Fitting an antibody to an ArnR1-like winged helix protein

The target is an ArnR1-like winged helix-turn-helix domain-containing protein from an unclassified member of the Nitrososphaerota. The site spans several helices and their neighbouring loops, and the binder is an antibody Fv. Every structure and binding outcome here comes from computation, and none has been measured.

The target sequence, possibly one domain of the full protein: MLNNRRGKLEIFFDILNAISHESLENGVARPTRVHNRSKLSYDKMQSNLNELEKLHMISKSSLSITKKGRGFLADYNKIKDLQAKIERVYFSR

The starting antibody: VH: EVQLQESGPSLVKPSQTLSLTCSVTGDSVTSRSWNWIRKFPGNKLEYMGYISANGNIYYNPSLKSRISITRDTSKNQYYLQLNSVTTEDTATYYCARNYYEGLFAYWGQGTTLTVSS VL: DVLMTQTPLSLPVSLGDQASISCRSSQSLLYLSTIIFLEWYLQKPGQSPKLLIYKVSNRFSGVPDRFSGSGSGTDFTLKISRVEAEDLGVYYCFQDQIGSPTFGAGTKLELK

Backbone model:
Amino acid sequence: MLNNRRGKLEIFFDILNAISHESLENGVARPTRVHNRSKLSYDKMQSNLNELEKLHMISKSSLSITKKGRGFLADYNKIKDLQAKIERVYFSR
Amino acid sequence: EVQLQESGPSLVKPSQTLSLTCSVTGDSVTSRSWNWIRKFPGNKLEYMGYISANGNIYYNPSLKSRISITRDTSKNQYYLQLNSVTTEDTATYYCARNYYEGLFAYWGQGTTLTVSS
Amino acid sequence: DVLMTQTPLSLPVSLGDQASISCRSSQSLLYLSTIIFLEWYLQKPGQSPKLLIYKVSNRFSGVPDRFSGSGSGTDFTLKISRVEAEDLGVYYCFQDQIGSPTFGAGTKLELK
């Protein structure tokens, strides 16, 4: 791979995960902290947050994750677990 | 109840590394985000960076090549290192903990560090 | 990064006066969320800074109700309805909304 760009689902996961972590740690998810964890440009950050709000996975007013957003995190973590197993089992030498 | 205390040298020579310690009581360094801020002569404040509860780190881009923030959970302390200092790094250095009421809800008393040849 | 411009830089008052401090950001803080993380801090002589106001208008625990914050977009104001001796010091606005968190240059509230 010559380019380490994330896919759409991974970007959503990273943003939702950032919001969840900041909310639990600090009681509120601050935009700068969510942005720093998400590793996106300012334009991409705004467009992805708008899309997540349209999908009802966040509330932009408080930068908070919804029940649907938490469901996405749970399902994506299952995908990541399977990917890690594949790499461990099938890519080992 | 939460208390933070900065400690370290008061004088550092140019080109050296400054190293400061923040000792925390009344809370764990793994339960919150922990910040470094400095105040220059003339009262200008600058945000330097943080270490989060799970160990994620942010550095102000203006300092990125020179700054390091670390912690020691067994001592309940976190640390600031700033490499290659100049006289422009002369400041009072503060540690601070955030919470939802504000980014710097709790501050240490500050430690003044002079960079002088 | 966002520049926070405070006016005035020095504010001489008599005790009992109303005081008003302005903070202007170089770009709108209506970014990513509708909650604006704009905070006000007071540093009294010989002390560390203390949080007064968070999220534009919310007083931190123990802050007297003579302090009020307001504003949105680029323009923010801290008001003190009746200045007391314990209110003297340097006031800073602070944004944690966009880019690197940044402070204003400070406003020194001092007796005439």

Antibody residues carry H: for the heavy chain or L: for the light chain and are numbered sequentially along each. Target residues have no prefix. Each round modifies the parent, meaning the best design so far.

Round 1 changes H:Asn56 to Asp, H:Ile57 to Thr and H:Tyr100 to Lys. The asparagine grazes Arg37, the isoleucine has no lasting contact, and the tyrosine rests on Gly27. Is the interaction likely to be reinforced? Yes, it is predicted to strengthen, and this becomes the parent. H:Asp56 forms a salt bridge with Arg37, H:Thr57 stays clear of the target, and H:Lys100 only brushes Asn26. The new charge pair is the likeliest explanation, though it is not tested alone.

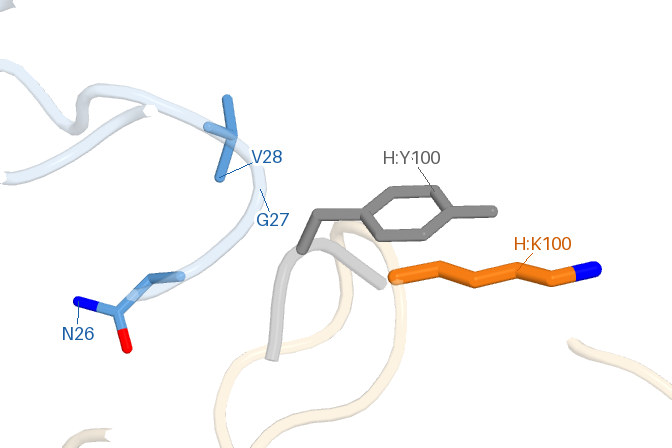
H:Tyr100 to Lys beside Asn26, Gly27 and Val28, with the old side chain gray, the new one orange and the target's residues blue. Each close-up shows one of several predicted models, with close polar atoms joined by dashes; a bond that most other predictions lack is treated as absent in the text.

Round 2 takes L:Tyr31 to Ala and L:Leu32 to Ser, both in CDR-L1. The tyrosine lies against Tyr42, and the leucine nestles among Pro31, Met45, Gln46 and Leu49. Is predicted binding up, down or flat? Down, so the parent stays. Neither small replacement keeps a steady contact, which probably leaves a largely hydrophobic patch uncovered.

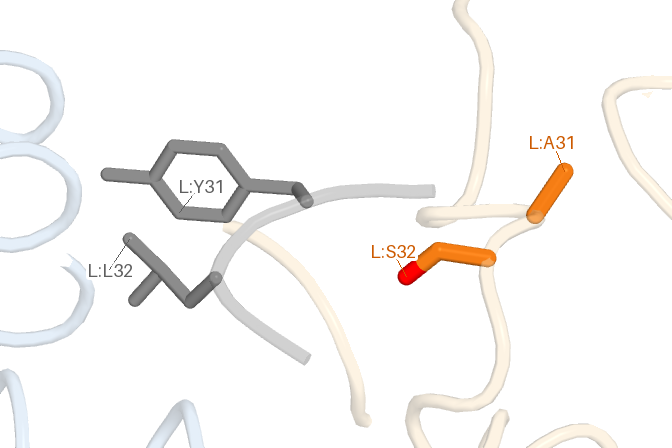
L:Tyr31 to Ala and L:Leu32 to Ser, with the old binder laid onto the new pose and no target residue near enough to draw.

In round 3, H:Tyr58 goes to Thr and L:Ile98 to Tyr. The original side chains lean on Asn36 and Tyr42, respectively. Is binding lost? No, it is predicted to be preserved, and the parent is kept. Both replacements touch the same partners, suggesting some freedom of shape here. Elsewhere, the H:Asp56 salt bridge disappears while H:Tyr47 gains a hydrogen bond to Arg33.

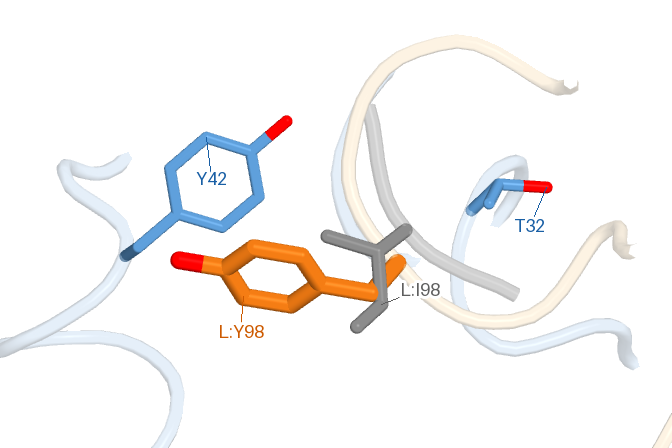
L:Ile98 to Tyr, with Thr32 and Tyr42.

Round 4 substitutes H:Leu103 to Tyr, L:Thr34 to Glu and L:Ile35 to Thr. The leucine touches Arg30, both light-chain residues hydrogen-bond to the Ser61 backbone, and the isoleucine also rests on Ser61 and Ser62. Is this variant worse at binding than the parent? No, they are modelled as comparable, and the parent stays. H:Tyr103 adds a hydrogen bond to Arg33, and L:Thr35 holds on to Ser61. L:Glu34 pairs its backbone with that of Lys60 but brings negative charge near Glu53, which may cancel any gain.

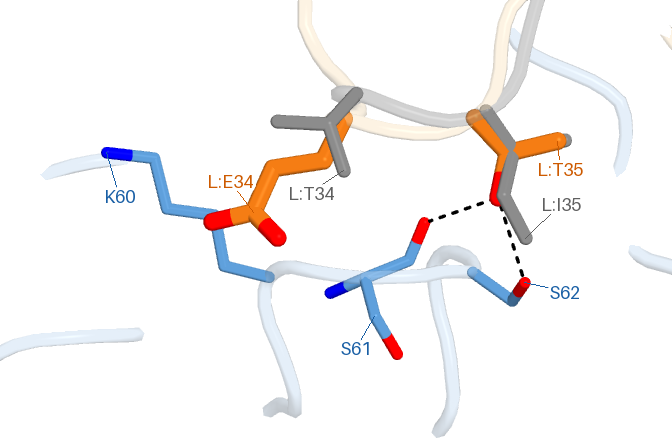
L:Thr34 to Glu and L:Ile35 to Thr, alongside Lys60, Ser61 and Ser62.

Round 5 changes H:Tyr50 to Glu and L:Thr34 to Gly. The tyrosine sits against Arg33, and the threonine bonds to the Ser61 backbone. Is the interaction likely to be reinforced? Yes, the prediction improves, and both substitutions carry forward. H:Glu50 forms salt bridges with Arg30 and Arg33, while L:Gly34 bonds backbone to backbone with Lys60 and Ser61. Charge pairing could be responsible, as could glycine's flexibility in letting the loops align.

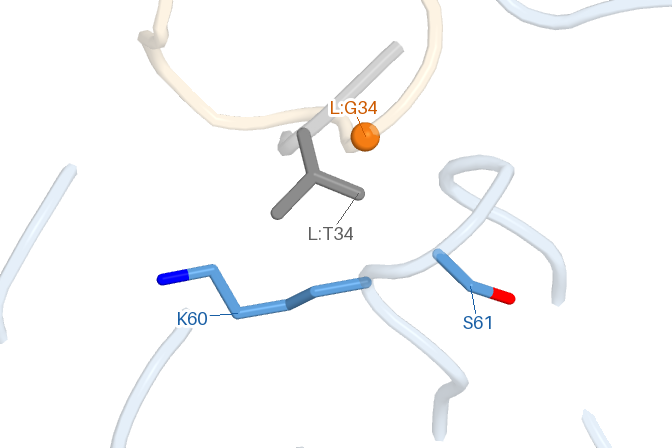
L:Thr34 to Gly, next to Lys60 and Ser61.

Round 6 takes H:Glu50 to Asp and L:Phe37 to Tyr. The glutamate bridges Arg30 and Arg33, and the phenylalanine covers Val28, Arg30 and Pro31. Up, down or flat for predicted binding? Down, and the variant is dropped. H:Asp50 reaches only Arg33, although L:Glu39 picks up Arg30, and L:Tyr37 keeps the ring's contacts. The shorter acid may fit less well, or the added hydroxyl may be costly to bury.

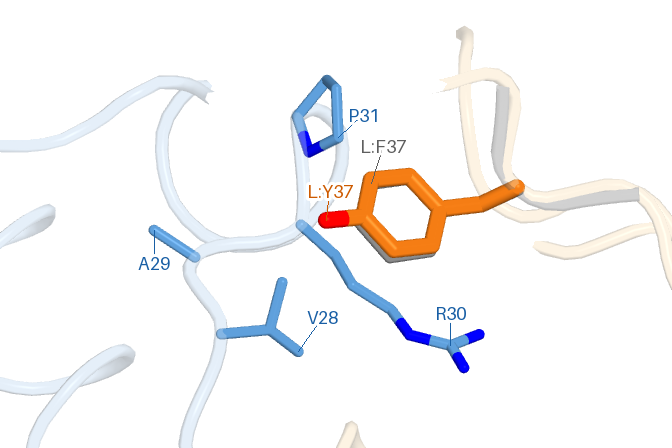
L:Phe37 to Tyr, with Val28, Ala29, Arg30 and Pro31.

Round 7 combines H:Ser52 to Lys, H:Tyr58 to Asp, H:Glu101 to Phe and L:Ser33 to Tyr. In the parent, H:Ser52 grazes Glu25, H:Tyr58 rests on Arg33 and Asn36, H:Glu101 touches Val28 and shares a backbone hydrogen bond with Asn26, and L:Ser33 meets Leu63. Is binding lost? Yes, predicted binding declines sharply, and the parent stands. The variant cannot be placed reliably on the target, so there are no contacts to explain the drop.

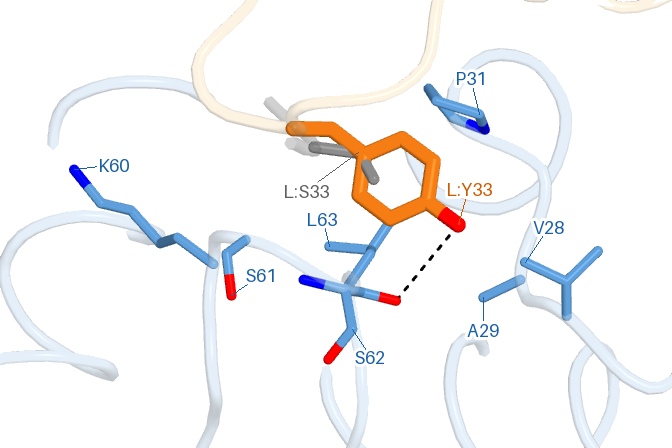
L:Ser33 to Tyr, shown with Val28, Pro31 and Lys60 through Leu63.

Round 8 returns H:Glu50 to Tyr and adds H:Gly102 to Val, H:Leu103 to Gly and L:Gly99 to Leu. The glutamate pairs with Arg30 and Arg33, H:Gly102 skims Asn26 and Arg30, H:Leu103 now has no stable partner, and L:Gly99 skims Thr32 and Tyr42. Is this variant worse at binding than the parent? No, it is predicted to be better, and it becomes the parent.

L:Leu99 settles against Thr32, His35 and Asn36. H:Tyr50 lies on Arg33 and hydrogen-bonds to Asn36, while H:Val102 and H:Gly103 just brush Arg30. H:Ser33 and H:Asn98 also gain hydrogen bonds to Arg33, and the H:Thr57 backbone gains one to Asn36. Fuller packing and hydrogen bonding along this helix plausibly outweigh the lost salt bridges.

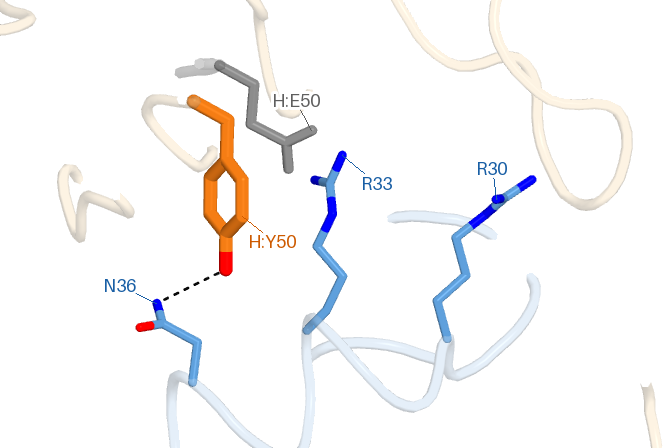
H:Glu50 to Tyr, with Arg30, Arg33 and Asn36.

Round 9 changes H:Tyr58 to Asn and L:Phe37 to Leu. The first ring touches Asn36, and the second spans Val28, Arg30 and Pro31. Is the interaction likely to be reinforced? No, it is predicted to be badly undermined, so neither change is kept. H:Asn58 hydrogen-bonds to Asn36, but L:Leu37 no longer reaches Val28, and backbone bonds from H:Thr57 and H:Glu101 disappear. Since round 3 tolerates losing the H:Tyr58 ring, suspicion falls more on the loss of phenylalanine's broad face.

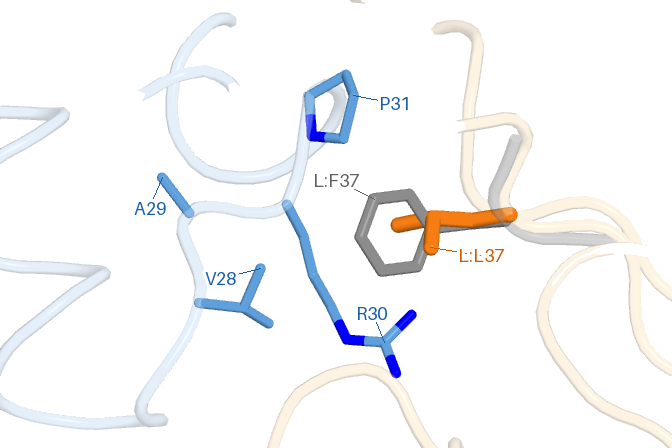
L:Phe37 to Leu, beside Val28, Ala29, Arg30 and Pro31.

Round 10 reworks CDR-L1 with L:Gln27 to Lys, L:Tyr31 to Phe, L:Leu32 to Arg and L:Ser33 to Gly. The glutamine and tyrosine hydrogen-bond to Tyr42, the leucine fills the patch around Met45 and Leu49, and the serine touches Pro31 and Leu63. Is computed binding up, down or flat? Down, leaving the parent in place. L:Arg32 forms a salt bridge with Glu53, and L:Phe31 shifts onto Pro31, Leu49 and Leu63. L:Lys27 and L:Gly33 lose contact, and L:Gly34 loses its backbone bonds. The new charge pair apparently cannot pay for a displaced loop.

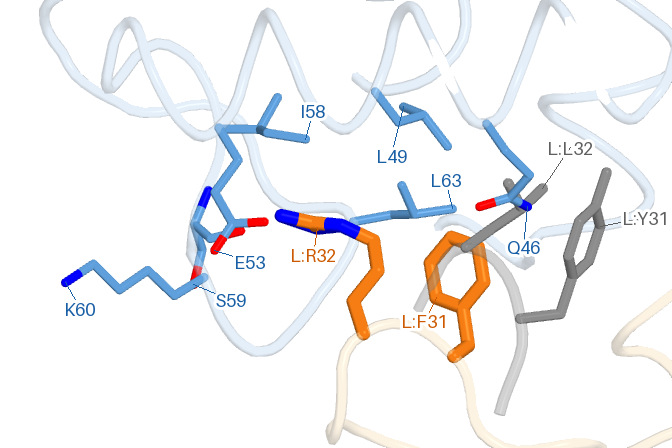
L:Leu32 to Arg and L:Tyr31 to Phe near Gln46, Leu49, Glu53 and Leu63, with the old binder laid onto the new pose.

Round 11 takes H:Ser33 to Arg, L:Tyr31 to Asn and L:Leu99 to Ser. The serine hydrogen-bonds to Glu25 and Arg33, the tyrosine lies on Tyr42 and Gln46, and the leucine covers Thr32, His35 and Asn36. Is binding lost? Yes, it is expected to decline, and the parent stays. H:Arg33 gains salt bridges with Glu22 and Glu25 but sits near the target's own Arg33. L:Asn31 still bonds to Tyr42, while L:Ser99 hardly reaches its helix. Repulsion and thinner packing may both contribute.

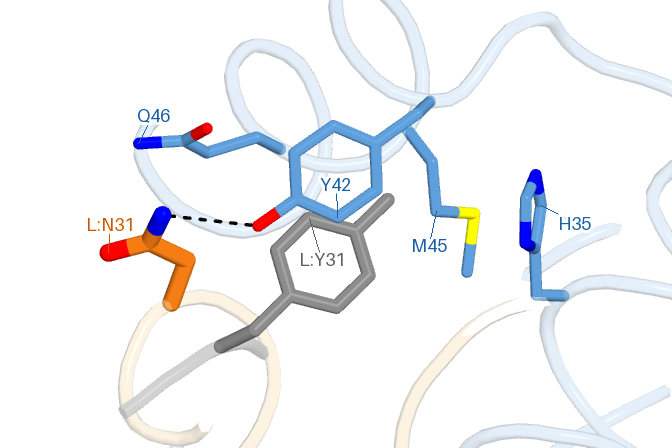
L:Tyr31 to Asn, with His35, Tyr42, Met45 and Gln46.

Round 12 substitutes H:Ser33 to Pro, H:Glu101 to Asp and L:Leu32 to Gln. The serine bonds to Glu25 and Arg33, the glutamate contacts Val28 and Arg30, and the leucine sits among Pro31, Met45, Gln46 and Leu49. Is this variant worse at binding than the parent? Yes, it is predicted to be far worse and is set aside. H:Pro33, lacking both a hydroxyl and a backbone NH, simply rests on Arg33. H:Asp101 keeps only Val28, L:Gln32 keeps only Leu49, and the H:Asp56 salt bridge goes. Losses on both chains probably add up.

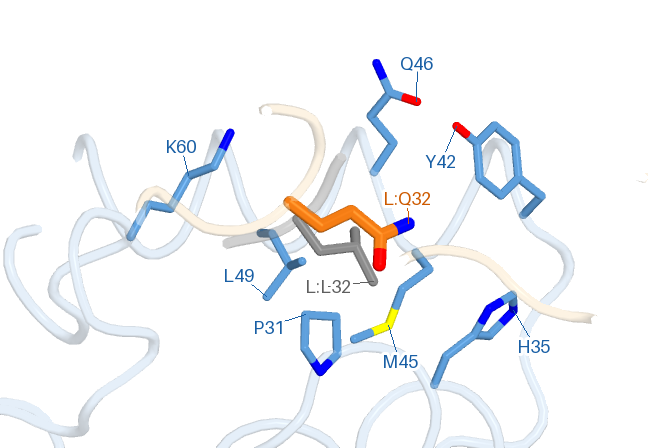
L:Leu32 to Gln, with Pro31, Met45, Gln46 and Leu49.

Round 13 brings H:Tyr50 to Leu, L:Tyr31 to Arg, L:Gly34 to Phe and L:Leu99 to Trp. H:Tyr50 engages Arg33 and Asn36, L:Tyr31 lies on Tyr42 and Gln46, the glycine pairs with Lys60 and Ser61, and the leucine covers Thr32, His35 and Asn36. Is the interaction likely to be reinforced? No, it is modelled as much weaker, and the parent is retained. L:Arg31 gains a salt bridge with Asp43 and L:Trp99 keeps the leucine's partners, but H:Leu50 cannot hydrogen-bond to Asn36 and L:Phe34 gives up the Ser61 backbone bond. Extra bulk may strain the fit, though the contacts do not fully explain so large a drop.

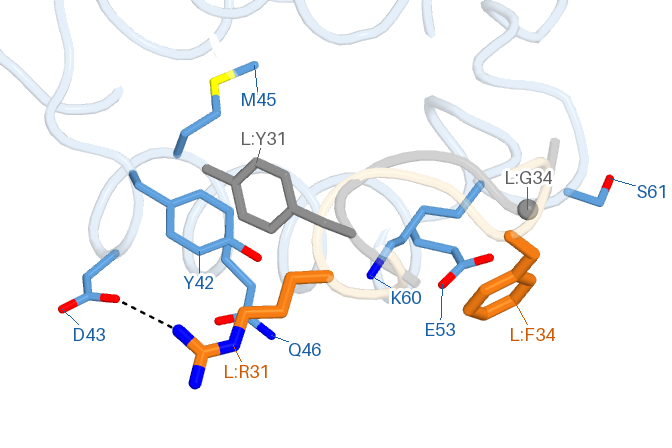
L:Tyr31 to Arg and L:Gly34 to Phe, with Tyr42, Asp43, Gln46, Lys60 and Ser61.

Round 14 changes H:Tyr50 to Gln, H:Tyr58 to Leu and H:Gly103 to Asp. Both tyrosines contact Asn36, H:Tyr50 also lies on Arg33, and the glycine grazes Arg30. Up, down or flat for predicted binding? Flat, so the parent remains. H:Gln50 hydrogen-bonds to Arg33, and H:Leu58 leans on Arg33 and Asn36. H:Asp103 gains a salt bridge with Arg30 as L:Glu39 loses its own, which looks like an even exchange of partners.

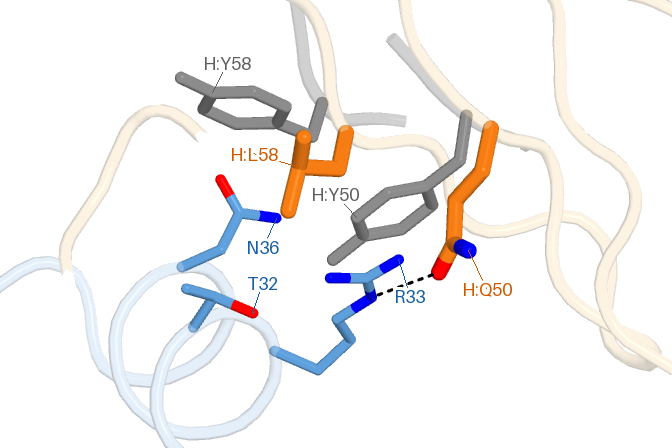
H:Tyr50 to Gln and H:Tyr58 to Leu, beside Thr32, Arg33 and Asn36.

Round 15 combines H:Ser52 to Gln, H:Asn98 to Lys, L:Ser33 to Arg and L:Glu39 to Ile. H:Ser52 skims Glu25 and Arg37, the asparagine bonds to Arg33, L:Ser33 touches Pro31 and Leu63, and the glutamate pairs with Arg30. Is binding lost? Yes, predicted binding falls steeply, and the variant is discarded. No trustworthy pose emerges, so any reason is a guess, but removing an acid and adding positive charge would be expected to suit this arginine-rich surface poorly.

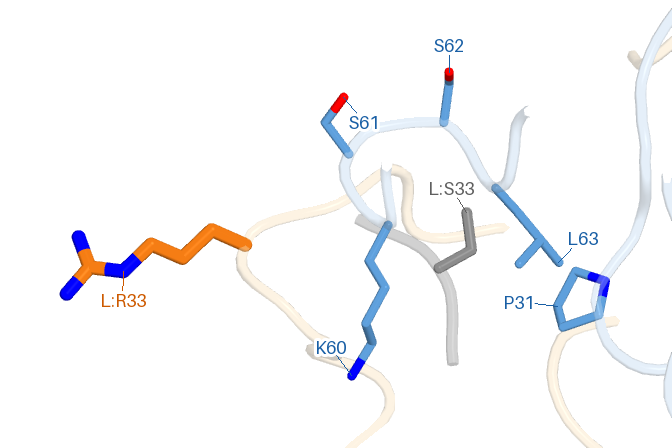
L:Ser33 to Arg near Pro31 and Lys60 through Leu63, with the variant laid onto the parent's pose.

Round 16 takes H:Arg32 to Leu and H:Tyr58 to Arg. The original arginine only grazes Glu25, and the tyrosine rests on Asn36. Is this variant worse at binding than the parent? Yes, far worse in the prediction, so it is not kept. H:Leu32 stays at the fringe, while H:Arg58 still touches Asn36 but comes close to Arg33. H:Tyr50 and H:Thr57 lose their bonds to Asn36. Repulsion is a plausible cause, since neutral Thr and Leu at heavy position 58 appear in variants that hold level.

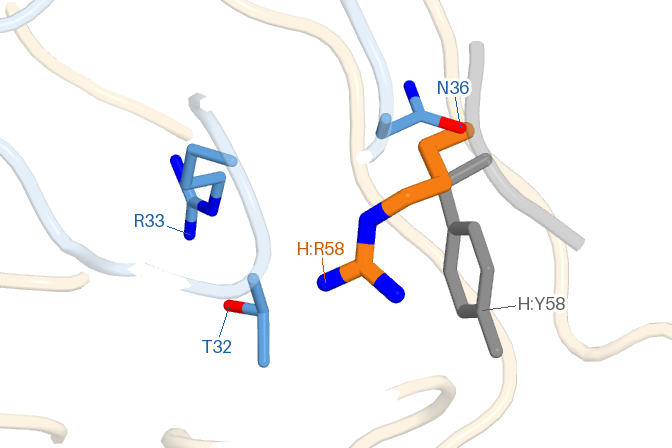
H:Tyr58 to Arg, with Thr32, Arg33 and Asn36.

The best design is the one from round 8, which has a confidently modelled interface and is predicted to bind far better than the start. Its substitutions are H:Asn56 to Asp, H:Ile57 to Thr, H:Tyr100 to Lys, H:Gly102 to Val, H:Leu103 to Gly, L:Thr34 to Gly and L:Gly99 to Leu.

Its sequence: VH: EVQLQESGPSLVKPSQTLSLTCSVTGDSVTSRSWNWIRKFPGNKLEYMGYISANGDTYYNPSLKSRISITRDTSKNQYYLQLNSVTTEDTATYYCARNYKEVGFAYWGQGTTLTVSS VL: DVLMTQTPLSLPVSLGDQASISCRSSQSLLYLSGIIFLEWYLQKPGQSPKLLIYKVSNRFSGVPDRFSGSGSGTDFTLKISRVEAEDLGVYYCFQDQILSPTFGAGTKLELK

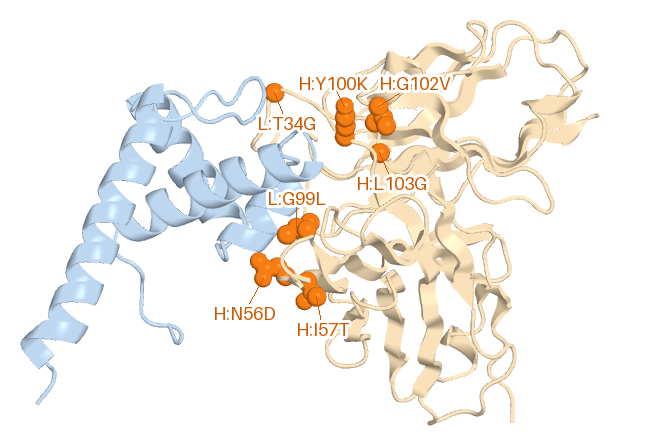
The whole final complex, with the target pale blue, the binder pale orange and side chains that differ from the start as orange spheres.

So what does this target want? Every round bundles substitutions, so preferences at single positions are inferences. On the light chain, the predictions favor close packing: L:Tyr31 on Tyr42 and Gln46, L:Leu32 in the patch around Met45 and Leu49, L:Phe37 across Val28, Arg30 and Pro31, and L:Leu99 against Thr32, His35 and Asn36. Beside the loop from Lys60 to Leu63, they favor the small L:Ser33 and L:Gly34.

Around the target's arginines, the predictions favor acids and neutral hydrogen-bonding groups: H:Asp56 for Arg37, L:Glu39 and L:Asp96 for Arg30, and H:Ser33, H:Asn35 and H:Asn98 for Arg33. Heavy position 50 can take Tyr, Glu or Gln, depending on the changes that accompany it. The predictions argue against positive charge near Arg33, polar replacements for the packing leucines, bulky residues beside the target's loop, and salt bridges gained at the cost of existing packing and backbone hydrogen bonds.